The target is a bacterial NifU family protein.

Target sequence: MAETVTSNGPAAGAGTPATEVGTPATGAGTRERVEAVLEMIRPYVQADGGDIELVDIVEDIVQIRLAGACVGCMYSMMTLQAGIERMLKEQVPEIKAVEAIPF

Starting binder sequence: RSILERSRELIREYGDNYRVTRRERGGIVELTFYFRDKNGRWESFLRFMYRLPLSRREERRALRRILRLLRFFLDYFRRNQ

This is the structural model for those sequences.
Amino acid sequence: MAETVTSNGPAAGAGTPATEVGTPATGAGTRERVEAVLEMIRPYVQADGGDIELVDIVEDIVQIRLAGACVGCMYSMMTLQAGIERMLKEQVPEIKAVEAIPF
Amino acid sequence: RSILERSRELIREYGDNYRVTRRERGGIVELTFYFRDKNGRWESFLRFMYRLPLSRREERRALRRILRLLRFFLDYFRRNQ
């Protein structure tokens, strides 16, 4: 019987040192959480023909693009950046700021 | 009723922790919306600018847009206070 040491890979030996709070793995964790926050507001932006795009995260600054926010409303504009930044800082504490970039 | 008056009515439904200010520069009206955080500080979260005059159709569309986004933020901040 040679089953002895073939564990389920490393996980079996690790009673993972799950120190309780790991910062999520880079990239996937932060960007994914930022995108989840943006998804909360995206339908409301899209309802008027606009969109919101996550362009990049550079040094914890989230760069977004607001598309079509004034389509069909050439006489009015809205700025969502401050509200989005507040939401992001609450939900993704590592984020330092939000920057809107033009098309 | 003006966009300002309709907006003020909506924020009033959410309590006393919300405020709107109006500023006009060169025929452009700017409405800035604030909420009061747990430390008592007023923080802006939405700004809406429009040029006067607005046609009736333009005004209805602008109002619909601002009330929709304003309600989204007000719901969010109320839930996350």

Every structure described here, and every gain, loss or tie in binding, is a computational estimate rather than a measurement.

## Design 1: L69F

Leu69, on the binder's second helix, rests against the target's Ile41, Tyr44 and Met78. Is L69F likely to make the binder stickier? Yes, likely stickier. The ring keeps those partners and also reaches the target's Val45, Asp48 and Leu80, probably filling a mostly hydrophobic hollow more completely. This design becomes the baseline, the best so far, on which further substitutions are made.

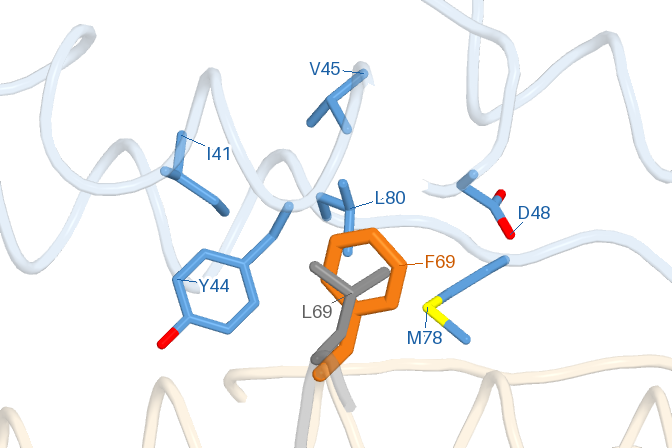
L69F beside target Ile41, Tyr44, Val45, Asp48, Met78 and Leu80, with the old side chain gray, the new one orange and target residues blue. Here and below, any dashes link polar atoms that lie close in one sampled model; only those that persist from model to model count as bonds in the text.

## Design 2: F73S

One turn along, the binder's Phe73 nestles among target Ile41, Leu80, Gly83 and Met87. Is binding impaired by F73S? Yes, the prediction is severe impairment. Serine only grazes Met87, and being small and polar, it presumably leaves this greasy patch unfilled.

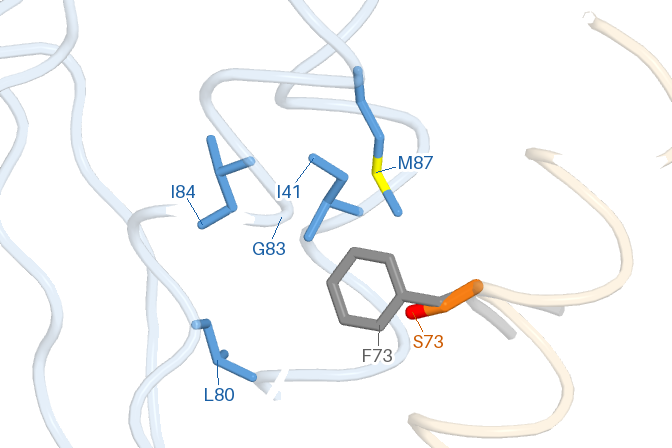
F73S with target Ile41, Leu80, Gly83, Ile84 and Met87.

## Design 3: L54M+E58I+F72V

The binder's loop residue Leu54 and helical Glu58 touch target Tyr75, while its Phe72 covers target Met40, Ile41, Tyr44 and Met87. Is this variant a stronger or weaker binder than the baseline? Much weaker, as modelled. Ile58 still meets Tyr75, but Met54 hardly does, and Val72 retains only Tyr44. Losing the ring is a plausible cause, though the substitutions are not separated.

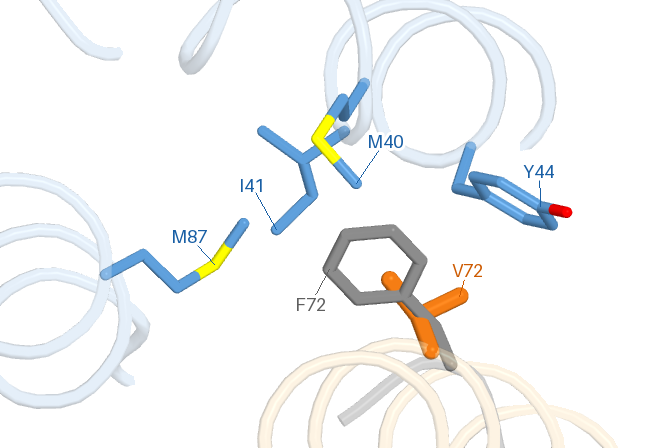
F72V with target Met40, Ile41, Tyr44 and Met87.

## Design 4: R47Q+E58Y+R79K

Arg47, on the binder's third strand, pairs its backbone with target Thr79. Binder Glu58 touches target Tyr75, and binder Arg79 brushes target Met40. Would this variant hurt the binder's grip? No, predicted binding holds steady. Gln47 keeps the pairing, which needs no particular side chain, Tyr58 stays on Tyr75, and Lys79 has no lasting partner. The baseline is unchanged.

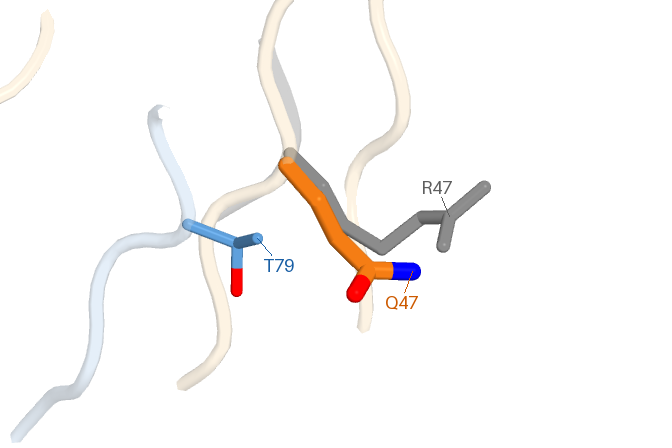
R47Q with target Thr79.

## Design 5: R65N+F73N+R79Y

On the binder's helix, Arg65 forms a salt bridge with target Asp48 and a hydrogen bond with target Ser76, Phe73 occupies its hydrophobic patch, and Arg79 skims target Met40. What is the expected affinity change? A large decrease. No reliable bound arrangement emerges, so the new contacts are unknown. Design 2 suggests that losing Phe73 could be enough, and removing the charge at 65 may add to it.

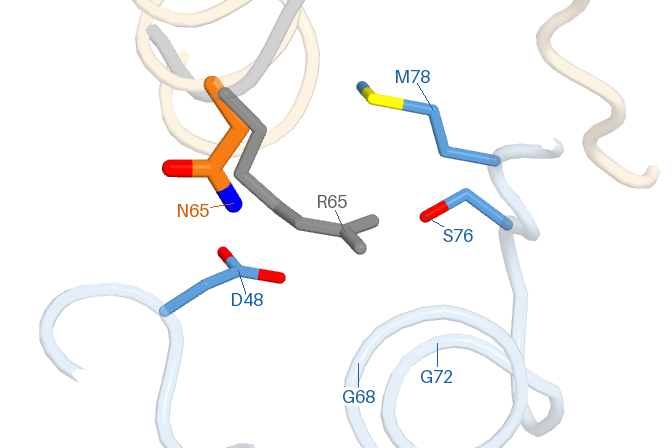
R65N laid onto the baseline's pose, with target Asp48, Gly68, Gly72, Ser76 and Met78.

## Design 6: F72Q

The binder's Phe72 lies across target Met40, Ile41, Tyr44 and Met87. Is F72Q likely to make the binder stickier? No, likely far less sticky. The complex can no longer be modelled with confidence. This substitution stands alone, so position 72 matters in its own right, probably because a polar amide cannot replace a broad nonpolar ring.

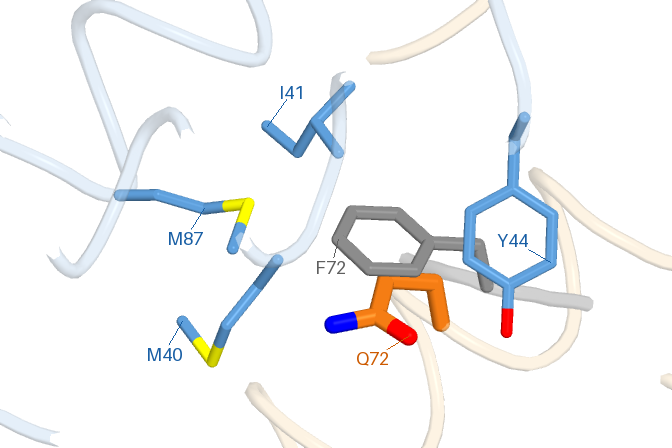
F72Q with target Met40, Ile41, Tyr44 and Met87.

## Design 7: Y50V+R61V+F69K

The binder's Tyr50 leans on target Ser76, its Arg61 grazes target Tyr75, and its Phe69 fills the hollow from design 1. Is binding impaired by these substitutions? Yes, it is predicted to suffer. The valines make much the same contacts as before. Lys69 gains a salt bridge to target Asp48 and a hydrogen bond to the backbone of target Tyr44, but loses Ile41 and Val45. Those polar bonds may not repay the cost of putting a charge in an oily site.

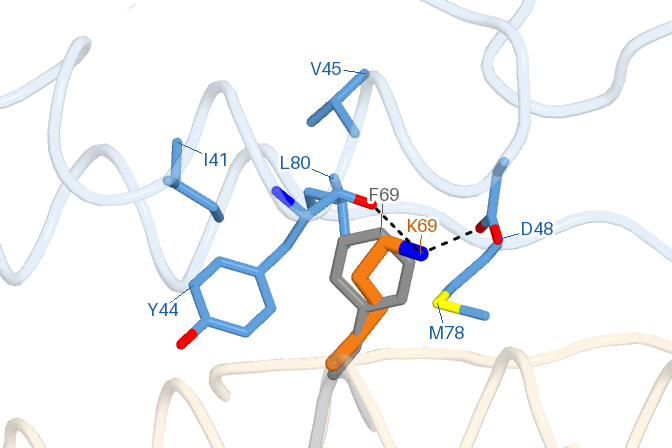
F69K with target Ile41, Tyr44, Val45, Asp48, Met78 and Leu80.

## Design 8: E43Q+F45V+R47Y

Along the binder's third strand, Glu43 forms a salt bridge with target Arg86, while Phe45 and Arg47 pair with the backbone of target Gly83 and Thr79. Is this variant stronger or weaker than the baseline? Neither, it is computed to be about on par. Gln43 hydrogen-bonds to Arg86, Tyr47 adds contact with Thr79, and the backbone pairing survives, which probably explains the tolerance.

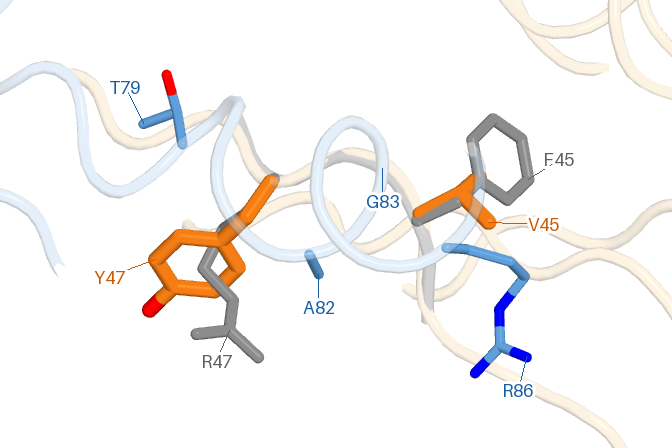
F45V+R47Y with target Thr79, Ala82, Gly83 and Arg86.

## Design 9: E43D

This substitution shortens the binder's Glu43, the salt-bridge partner of target Arg86. Would it hurt the grip? No, binding is expected to stay level. Aspartate scarcely reaches Arg86, so the bridge seems to contribute little, as is common for ion pairs open to water.

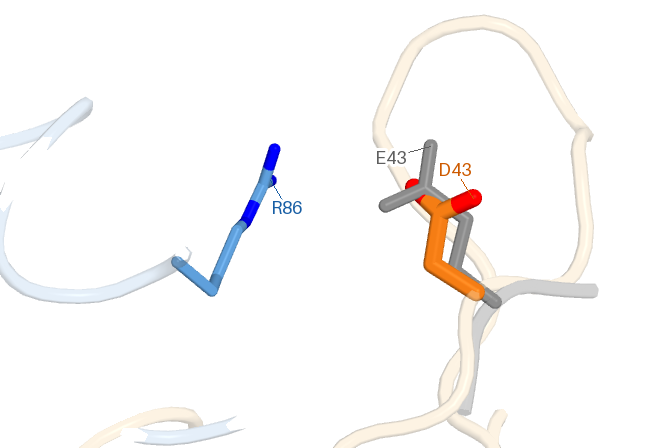
E43D with target Arg86.

## Design 10: M49G+F72I+N80Y

The binder's Met49 pairs with and rests on target Met77, its Phe72 spans the patch around target Met40 and Met87, and its Asn80 hydrogen-bonds to target Gln91. What is the expected affinity change? A decrease. Gly49 keeps only the backbone pairing, and Tyr80 holds on to Gln91. Ile72, like valine earlier, reaches only target Tyr44. Being hydrophobic may not suffice at 72, although the glycine could also contribute.

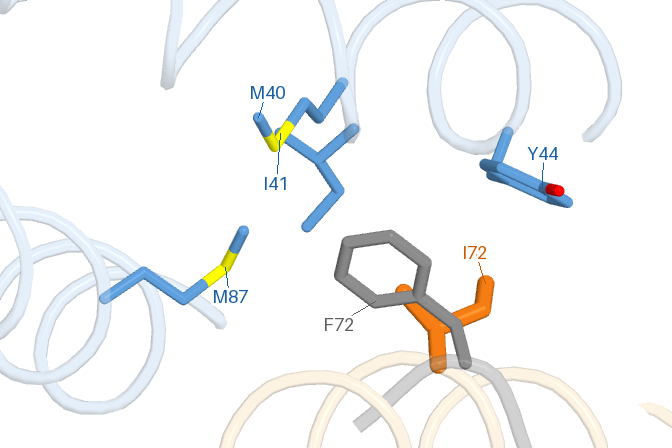
F72I with target Met40, Ile41, Tyr44 and Met87.

## Design 11: F48R+F72W+F73Y

The binder's Phe48 sits against target Ser76 and Met78, while its Phe72 and Phe73 share target Ile41 and Met87. Is this combination likely to be stickier? No, likely much less sticky, and no trustworthy complex is obtained. Enlarging neighbouring rings may crowd the interface, and arginine brings a charge near Met78, but the blame cannot be divided.

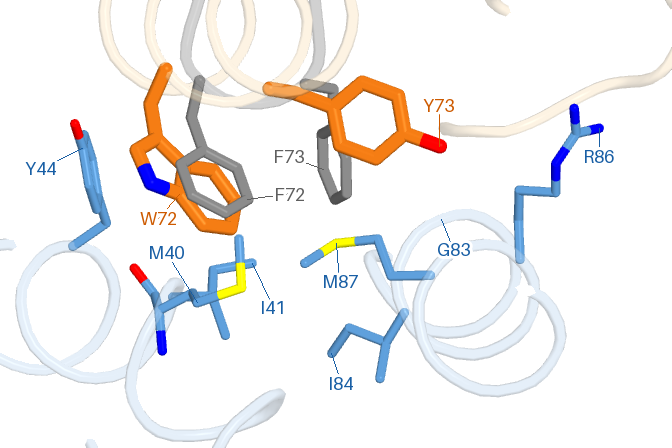
F72W+F73Y laid onto the baseline's pose, with target Met40, Ile41, Tyr44, Gly83, Ile84, Arg86 and Met87.

## Design 12: F35R+R65K+Y76F

Phe35, on the binder's second strand, touches target Arg86, and binder Arg65 bonds to target Asp48 and Ser76. Binder Tyr76 lies on target Met40 and Met87 and hydrogen-bonds to Glu90 and Gln91. Is binding impaired by these substitutions? Not at all; it is predicted to be enhanced.

Arg35 forms a salt bridge with Glu90. Lys65 keeps the Asp48 bridge and settles against target Met78. Phe76 gives up the hydrogen bonds but contacts Met40, Met87 and Gln91. Arginine may suit the acidic Glu90 better than a hydroxyl does, though no substitution can be credited alone. All three enter the new baseline.

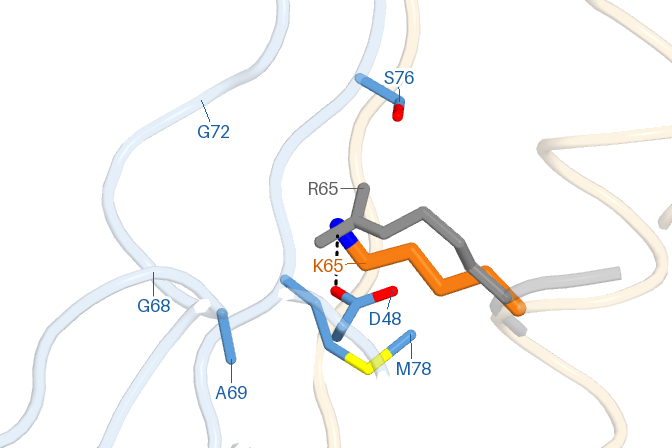
R65K with target Asp48, Gly68, Ala69, Gly72, Ser76 and Met78.

## Design 13: F73Y

This adds a hydroxyl to the binder's Phe73, amid target Ile41, Leu80, Gly83 and Met87. Is the variant stronger or weaker than the baseline? Weaker, by prediction. Tyrosine keeps those neighbours and even hydrogen-bonds to the Leu80 backbone, so the contacts alone do not explain the loss. Burying a hydroxyl may cost more than the bond returns.

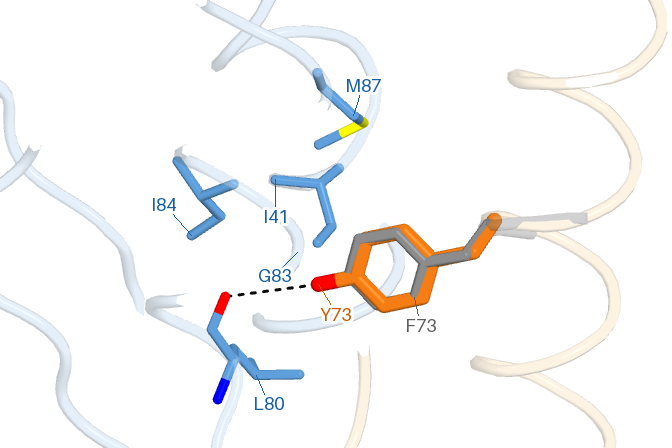
F73Y with target Ile41, Leu80, Gly83, Ile84 and Met87.

## Design 14: R68L

In the current baseline, the binder's helical Arg68 leans on target Tyr44. Would R68L hurt the grip? No, modelled binding stays about the same. Leucine makes the same contact, suggesting that the charge is dispensable here. The baseline keeps arginine.

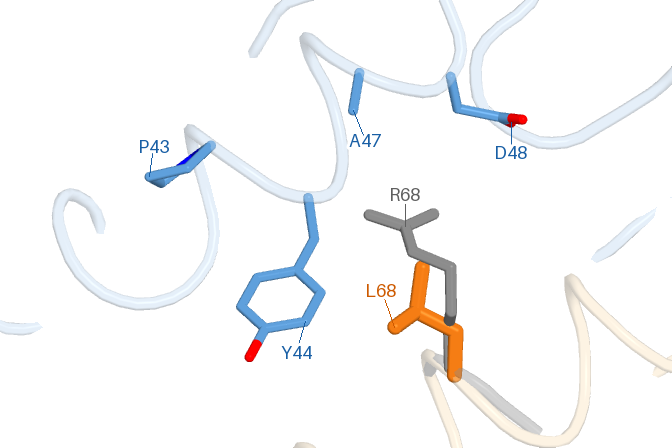
R68L with target Pro43, Tyr44, Ala47 and Asp48.

## Design 15: E43K+E58M+A62S

The binder's Glu43 bridges to target Arg86, its Glu58 rests on target Tyr75, and its Ala62 just brushes that ring. What is the expected affinity change? None to speak of. Lys43 loses the bridge but stays against Arg86, Met58 remains on Tyr75, and Ser62 grazes target Ser76. Tolerance of a reversed charge again suggests that the bridge matters little.

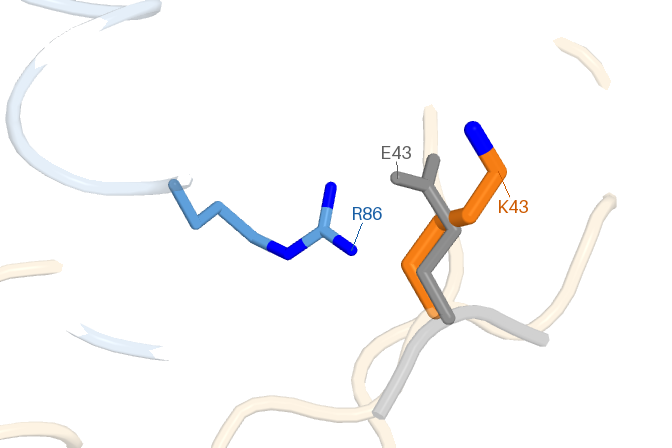
E43K with target Arg86.

## Design 16: F48Y+E58N+F72Y

The binder's Phe48 contacts target Ser76 and Met78, its Glu58 meets target Tyr75, and its Phe72 covers target Met40, Ile41, Tyr44 and Met87. Is this variant likely to be stickier? No, likely less sticky. Tyr48 hydrogen-bonds to Ser76, Asn58 stays on Tyr75, and Tyr72 bonds to the backbone of Met40 and Ile41 while no longer packing against Met40. As in design 13, a hydroxyl in a nonpolar site may be costly, though its effect is not isolated here.

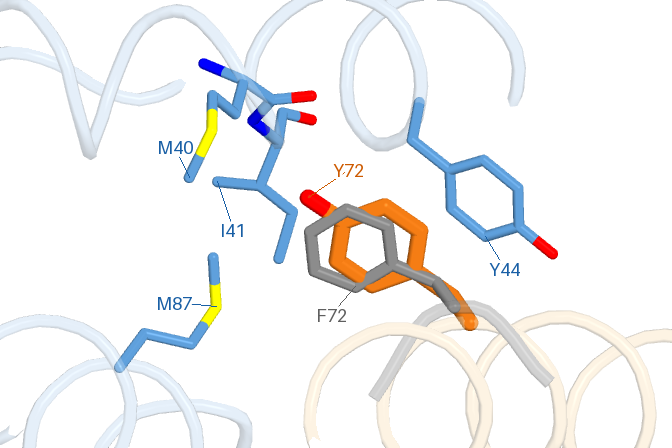
F72Y with target Met40, Ile41, Tyr44 and Met87.

## Design 17: E43R+F48G+L54A

The binder's Glu43 pairs with target Arg86, its Phe48 lies on target Ser76 and Met78, and its Leu54 touches target Tyr75. Is binding impaired by these substitutions? No, it is predicted to be preserved. Arg43 stays beside Arg86 without a bridge, Gly48 hardly reaches the target, and Ala54 lets go. Binder Lys65 also trades its Asp48 bridge for a hydrogen bond to Ser76. The contacts do not explain why so much can be lost, but these side chains appear secondary.

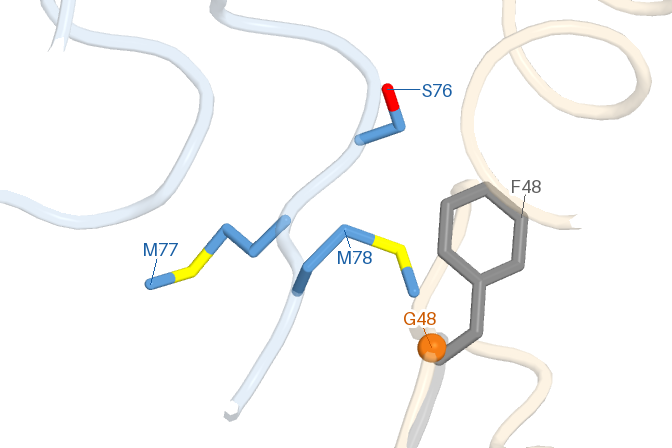
F48G with target Ser76, Met77 and Met78.

## What the target wants

The best binder is design 12, which carries F35R+R65K+L69F+Y76F. It is predicted to bind far better than the starting design, with a confidently modelled interface.

Final binder sequence: RSILERSRELIREYGDNYRVTRRERGGIVELTFYRRDKNGRWESFLRFMYRLPLSRREERRALRKILRFLRFFLDFFRRNQ

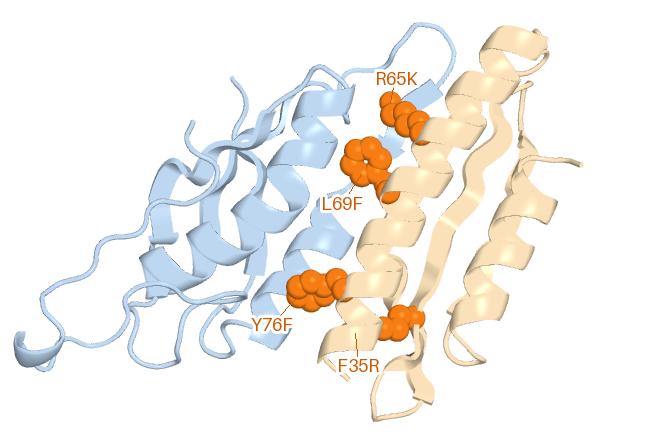
The whole final complex, with the target pale blue, the binder pale orange and side chains that differ from the start as orange spheres.

The predictions favor phenylalanine at binder positions 69, 72 and 73, covering the target's hydrophobic surface of Met40, Ile41, Tyr44, Val45, Met78, Leu80 and Met87. Phe76 extends that row, and Arg35 and Lys65 face the target's Glu90 and Asp48, although these three are supported only as a set.

They also favor keeping the binder's third strand paired with the target backbone through positions 45, 47, 49 and 51. Side chains at binder positions 43, 45, 47, 58 and 68 appear much freer to vary.

What the predictions discourage is shrinking the central rings or making them polar or charged. Even tyrosine fares worse at 73, and every design that alters Phe72 loses ground. Against this target, close nonpolar packing appears to be worth more than an extra hydrogen bond or salt bridge.